The target was chloroplastic peptide methionine sulfoxide reductase B1 from Arabidopsis thaliana, an enzyme that repairs oxidized methionine in proteins. The binding site spanned several strands and the loops around them, mixing aromatic side chains with arginines and small polar residues.

Target sequence: EAEKNEFASLSENEWKKRLTPEQYYITRQKGTERAFTGEYWNSKTPGVYNCVCCDTPLFDSSTKFDSGTGWPSYYQPIGNNVKTKLDLSIIFMPRQEVVCAVCNAHLGHVFDDGPRPTGKRYCLNSAALKLNALEKTRD

The starting binder was a 116-residue nanobody: QLQLVESGGGLVQAGGSMRLSCAASGTFIIVYMGWHRQAPGKQRELVAKIVRGRPTYDDSVKGRFTISRDNTKNTVYLQMNSLKVEDTAVYYCAAVPETSMGPFYWGQGTQVTVSS

In silico complex, binder last:
Amino acid sequence: EAEKNEFASLSENEWKKRLTPEQYYITRQKGTERAFTGEYWNSKTPGVYNCVCCDTPLFDSSTKFDSGTGWPSYYQPIGNNVKTKLDLSIIFMPRQEVVCAVCNAHLGHVFDDGPRPTGKRYCLNSAALKLNALEKTRD
Amino acid sequence: QLQLVESGGGLVQAGGSMRLSCAASGTFIIVYMGWHRQAPGKQRELVAKIVRGRPTYDDSVKGRFTISRDNTKNTVYLQMNSLKVEDTAVYYCAAVPETSMGPFYWGQGTQVTVSS
């Protein structure tokens, strides 16, 4: 089904009610958390990382890898649930911004220095994500 | 702007030792420092990294190479012992600052040649 557009039309005040100040800063104002301060940079818990704003599944833990950078990193998103946009906000350093395809939440950036099979490193803010952990019932 | 300057490369006989240094300029807090290498015709690959004081090594160099870091000088070192011909490559220093999601910052590289 096509997106209902309910998230794209929410006011900034409504987002502030739904999100913590840090989540709002990161996802709606394109902030960046400091390296090694987020919840997920070193998480190895199996599960699915959803958009904290709209709960869209974004990354499977099986694509998560240790980049050493202090931000959670993934080599592949789930389906087409993220989009990229050219980001010129840092002079002389163009980057590709990664946003949630449903609600346009800022997630982080993607680079070409990642591992096989994609060669991509999706470098994301933990504050933009919510891990839905798989319940461990046996090994 | 973060700049990295490597030194210490050169020619060494197999079985020998060499120490590489890489100094990072500026006042940025650097959260990742590491060494990568690129042999002729191959892709650049990680050799060793040190992140918040914890070293990690590629299996091919474990036990022979030691990475260390002097945070007061923003300098990372790679002590390479028991060198093999297959260690011949251009060695690149890499760094990531704490506050910037970006590509890795790279030095210009220093050639290490191990002769048999």

Residues are numbered sequentially along each chain, without an antibody numbering scheme. All structures and binding effects described here came from computation, and none was measured.

In the starting model, the binder's CDR1 and CDR2 lay against the target loops carrying Phe36 and Gly68. CDR3 ran from the target's Arg34 and Thr69 across Trp71 to the strands bearing Arg95, Phe111, Arg121 and Cys123.

The thing to know about V51D, in CDR2, is that it left the predicted interaction with the target about the same. Val51 had rested against the target's Phe36 and Gly68. The aspartate kept Phe36, lost Gly68 and put a negative charge near the target's Asp66. Elsewhere, binder Lys49 gained a hydrogen bond to the Asp66 backbone and binder Tyr105 met target Met93, while binder Phe104 left target Thr69. These gains and losses may have cancelled, and the starting design remained the running best.

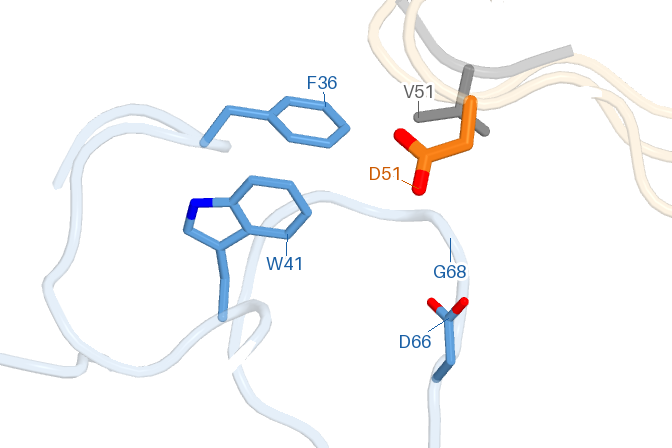
V51D is shown with target Phe36, Trp41, Asp66 and Gly68, with the old side chain in gray, the new one in orange and target residues in blue. Only one of the repeated predictions is pictured each time, with dashes for its possible hydrogen bonds; a bond that most other predictions lack is treated as absent in the text.

Versus the running best, the M101P variant was predicted to be the weaker binder. Met101, in CDR3, had nestled among the target's Thr32, Trp71, Cys123, Leu124 and Asn125, with its backbone hydrogen-bonded to Arg95. The proline variant could not be placed reliably on the target. Proline's short ring restricts the backbone, so it may have disturbed the shape of the loop.

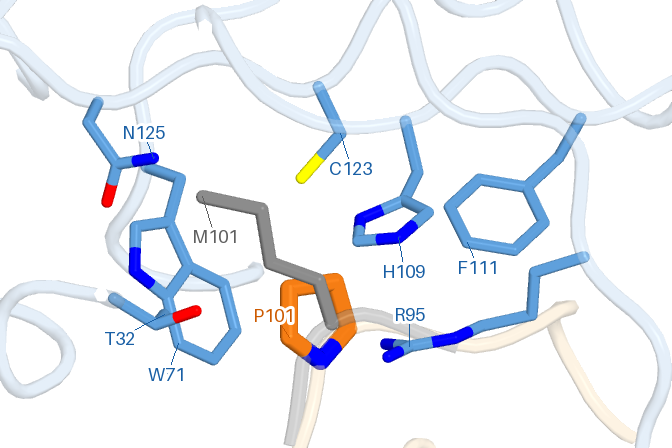
M101P is shown among target Thr32, Trp71, Arg95 and Cys123.

The S100G form of the binder was modelled to grip the target more tightly. Ser100, in CDR3, had only grazed the target's Trp71, Ile90 and Met93, and glycine was just as marginal against Trp71 and Arg95, so the contacts did not explain the gain. Glycine's backbone freedom may have let the loop settle more comfortably. This variant became the running best.

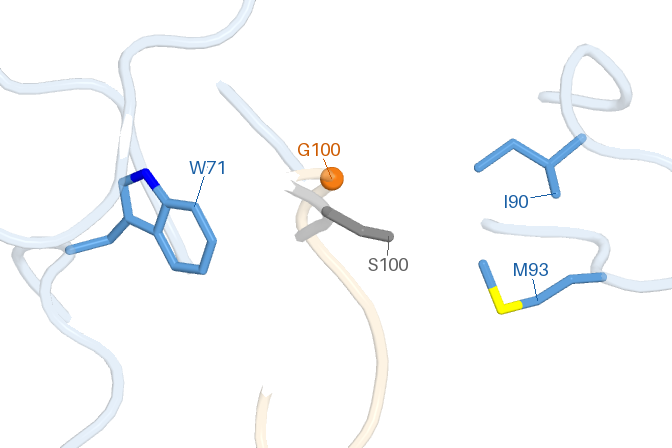
S100G is shown beside target Trp71, Ile90 and Met93.

After V31W, in CDR1, the binder was expected to bind more loosely. Valine had touched the target's Phe36, whereas tryptophan also reached Ala35, Thr69 and Trp71. Binder Tyr32 met target Ser67, binder Glu45 formed a salt bridge with target Arg116, and binder Lys49 bonded to the backbone of target Asp66. However, binder Val96 lost target Thr69. The added contacts did not account for the result, though the bulky indole may have crowded CDR3. Valine stayed.

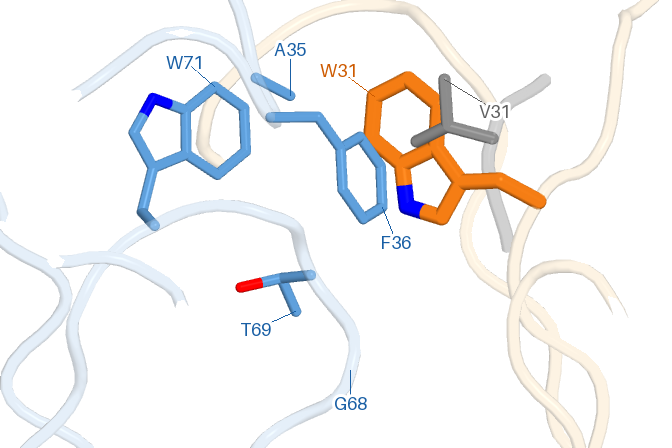
V31W is shown with target Ala35, Phe36, Thr69 and Trp71.

The neighbouring mutation Y32H left the computed interaction essentially unchanged. Tyrosine had leaned on the target's Gly68, while histidine instead hydrogen-bonded to the backbone of Ser67. Binder Gln43 also reached target Arg116, and binder Lys49 bonded to the backbone of target Asp66. Either ring seemed a workable partner for this loop of small residues, and tyrosine was retained.

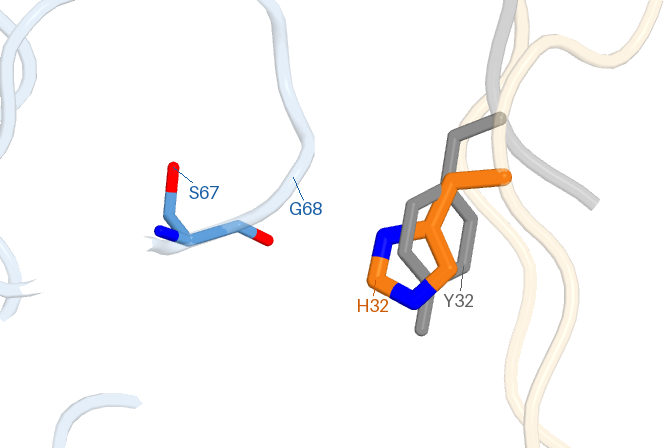
Y32H is shown next to target Ser67 and Gly68.

Against the running best, the M101Q variant was predicted to be an equally good binder. Glutamine kept methionine's contacts with target Thr32, Trp71 and Cys123, along with the backbone bond to Arg95. It traded the remaining packing for hydrogen bonds to target His109 and Asn125 and to the backbones of Cys123 and Leu124. Binder Arg52 also picked up target Trp41. The pocket apparently accepted a polar group, with the new bonds perhaps just repaying the cost of taking an amide out of water. The mutation was not carried forward.

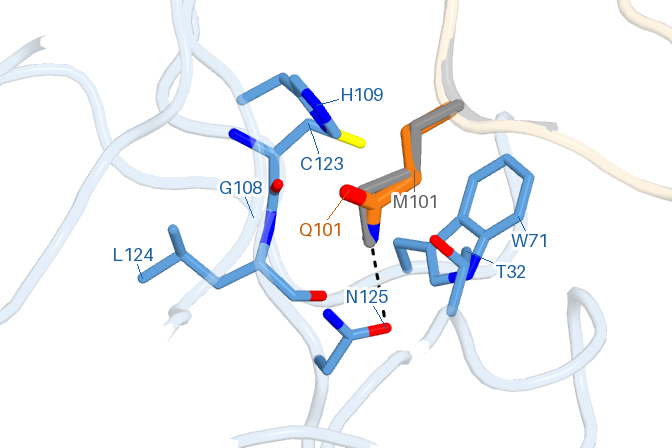
M101Q is shown among target Thr32, Trp71, His109, Cys123, Leu124 and Asn125.

The R52G form gripped the target less tightly in the prediction. Arg52, in CDR2, had lain against the target's Phe36, and with glycine no dependable bound arrangement emerged. Arginine offers a long chain and a flat, charged end that both suit an aromatic ring. Glycine offers neither and may also have loosened CDR2.

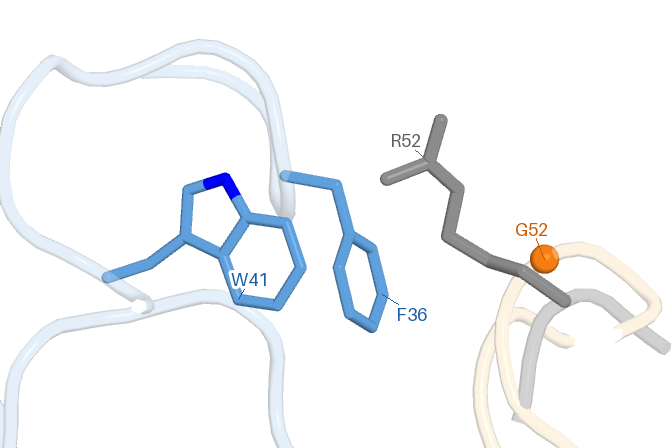
R52G is shown with target Phe36 and Trp41.

After F104K, the binder was expected to bind far more loosely. Phe104, in CDR3, had sat against the target's Thr69 and Arg121, with its backbone hydrogen-bonded to Asp113. The lysine complex was too uncertain to read contacts from. A plausible explanation was that lysine removed a broad, flat packing surface while bringing a positive charge close to Arg121.

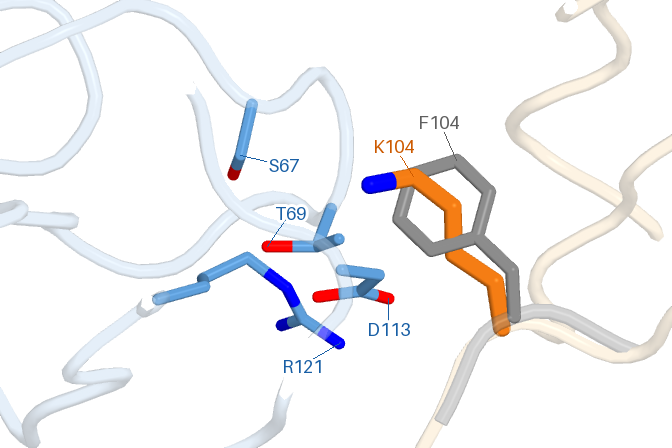
F104K is shown with target Ser67, Thr69, Asp113 and Arg121.

The point about M101K is that it greatly weakened the predicted interaction. Methionine had filled the pocket lined by target Thr32, Trp71, Gly108 and Cys123, but the lysine variant had no trustworthy placement. Since glutamine had been tolerated, polarity alone was an unlikely cause. More probably, a positive charge was unwelcome in an enclosed spot beside the target's Arg95.

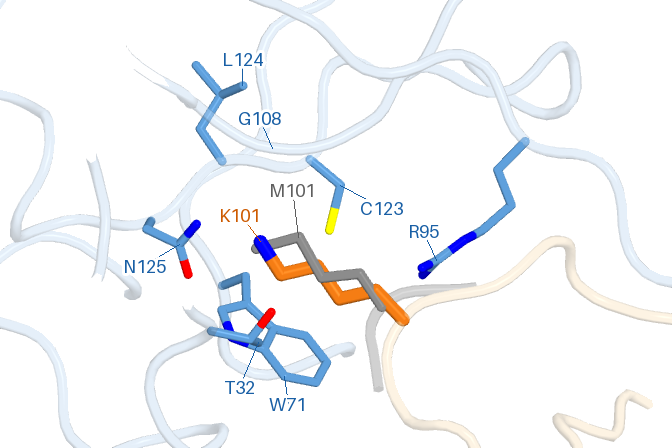
M101K is shown among target Thr32, Trp71, Arg95 and Cys123.

Compared with the running best, the F104R variant was computed to be much the weaker binder. The model gave no clear picture of what replaced phenylalanine's contacts with target Thr69 and Arg121. Arginine has a planar end that can sometimes stand in for a ring, yet it shared lysine's fate. Repulsion from Arg121, loss of the hydrophobic ring, or both could have been responsible.

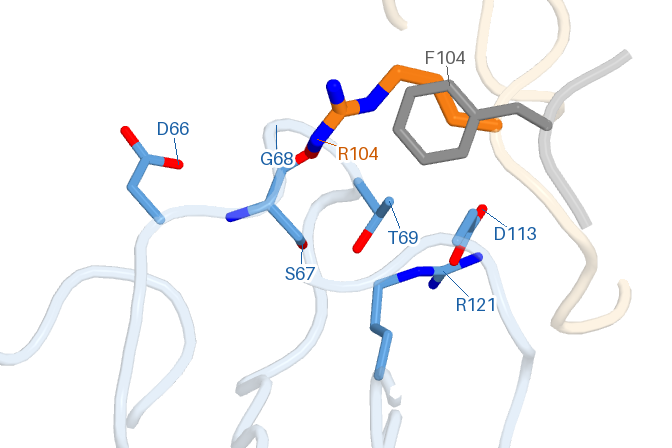
F104R is shown with target Asp66, Thr69, Asp113 and Arg121.

The R52M form of the binder was predicted to hold the target less tightly. Methionine often sits well against aromatic rings, but no convincing complex showed it taking over arginine's contact with target Phe36. Together with the glycine result, this suggested that a long side chain was not enough, and that arginine's charge or flat guanidinium group mattered.

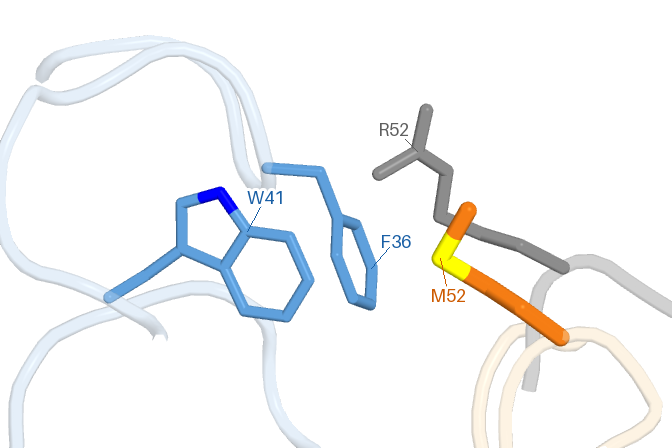
R52M is shown beside target Phe36 and Trp41.

After M101D, the binder was expected to bind slightly tighter. Aspartate gave up methionine's packing against target Trp71, Gly108 and Cys123 through Asn125. In exchange, it formed a salt bridge with target Arg95 and both touched and hydrogen-bonded to Thr32 and His109. Binder Val31 also gained target Ala35. Matching the pocket's charge seemed to just outweigh the lost packing, which fitted the neutral result for glutamine and the poor one for lysine. M101D joined S100G in the running best.

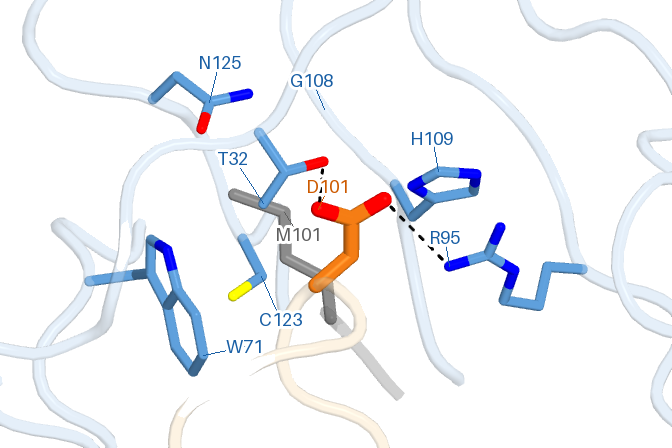
M101D is shown among target Thr32, Trp71, Arg95 and His109.

The F104Q mutation sharply weakened the modelled interaction. In the running best, Phe104 lay against target Thr69, Asp113 and Arg121, whereas the glutamine variant could not be positioned with any certainty. Glutamine is uncharged, so repulsion could not explain all the losses at this position. What lysine, arginine and glutamine had in common was the replacement of a hydrophobic aromatic ring with a flexible polar chain.

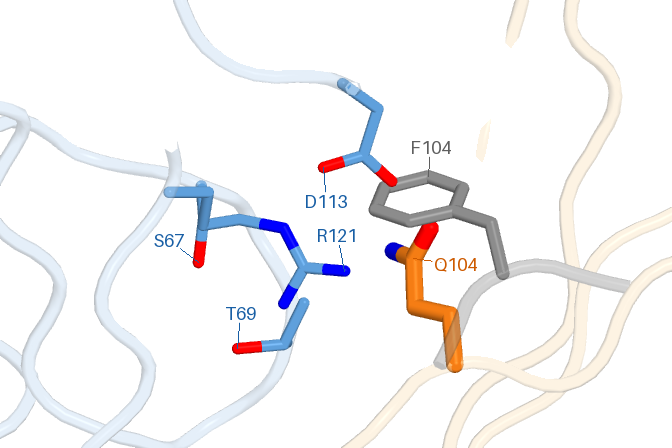
F104Q is shown with target Ser67, Thr69, Asp113 and Arg121.

Versus the running best, which now carried Asp101, the R52G variant was predicted to be a far weaker binder. Arg52 had still been resting on target Phe36, and removing its side chain again left the binding mode unresolved. The new salt bridge in CDR3 apparently could not substitute for this CDR2 contact.

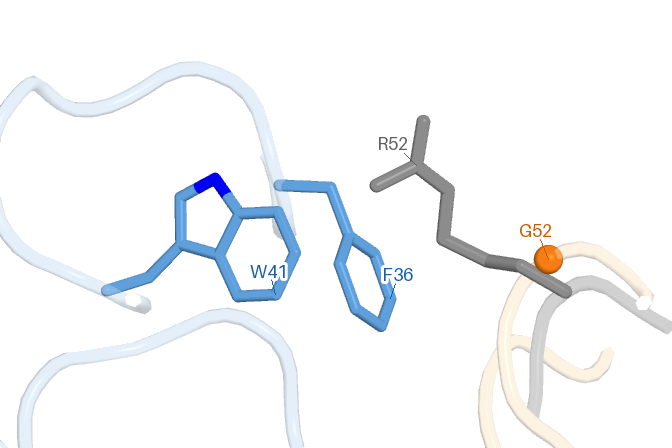
R52G is shown next to target Phe36 and Trp41.

The D101P form was computed to grip the target far less tightly. Proline could supply neither aspartate's salt bridge to target Arg95 nor its hydrogen bonds to Thr32 and His109, and no reliable complex was found. Proline had now lost to both methionine and aspartate, consistent with a position that needed either extensive packing or polar bonds, and perhaps an unconstrained backbone.

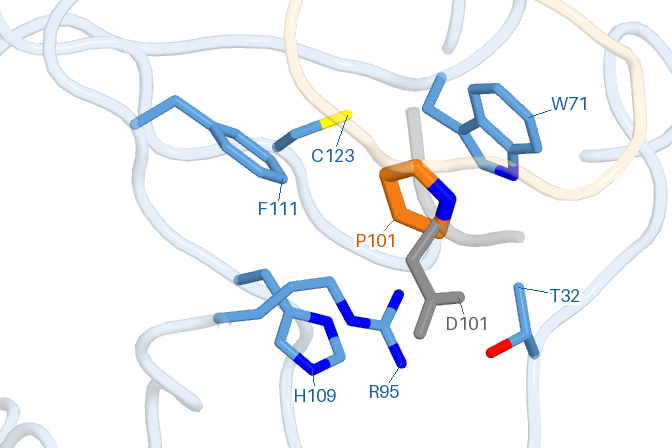
D101P is shown among target Thr32, Trp71, Arg95 and His109.

After P103A, in CDR3, the binder was expected to bind far tighter. Proline had touched target Met93 and Phe111, while alanine kept only Phe111. Nearby, binder Asp101 shifted its packing from target Thr32 to Arg95, and binder Gly100 lost a backbone hydrogen bond to that arginine. These small changes did not explain so large a gain. Releasing proline's constraint may have let CDR3 sit with less strain. The mutation was kept.

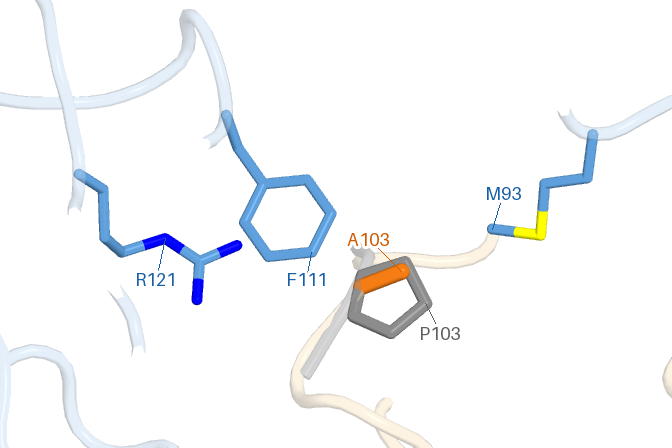
P103A is shown with target Met93, Phe111 and Arg121.

The best design overall carried S100G, M101D and P103A. It was predicted to bind far better than the starting nanobody, although confidence in its modelled interface was only moderate.

Final sequence: QLQLVESGGGLVQAGGSMRLSCAASGTFIIVYMGWHRQAPGKQRELVAKIVRGRPTYDDSVKGRFTISRDNTKNTVYLQMNSLKVEDTAVYYCAAVPETGDGAFYWGQGTQVTVSS

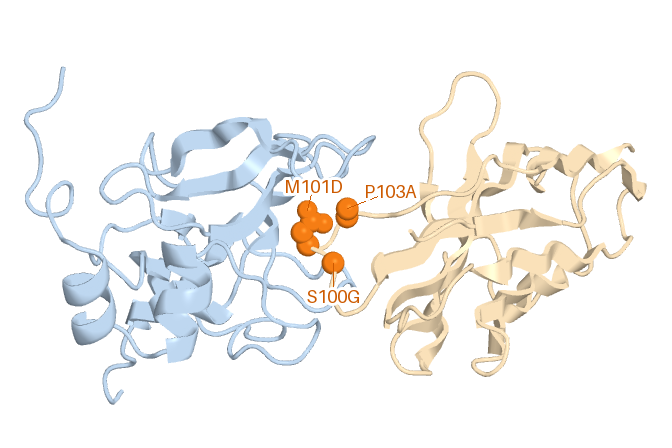
The whole final complex is shown with the target in pale blue, the binder in pale orange and the side chains that differ from the start as orange spheres.

For this target, the predictions favored an interface built mainly on CDR3. At binder position 101, they slightly preferred aspartate, paired with target Arg95 and His109, over methionine. Glutamine matched methionine, while lysine and proline were residues to avoid. On either side, they favored glycine at 100 and alanine at 103, the latter against target Phe111, possibly because small residues let the loop adapt. Position 104 called for its phenylalanine ring against target Thr69 and Arg121, and every polar or positively charged replacement tried there was very costly.

The other anchor was the target's Phe36, covered by binder Val31, Val51 and Arg52. Here the predictions favored arginine at 52 over glycine or methionine, and compact valine at 31 over tryptophan, despite the larger residue's extra contacts. Binder positions 32 and 51 were more forgiving, accepting histidine and aspartate respectively with little predicted gain or loss.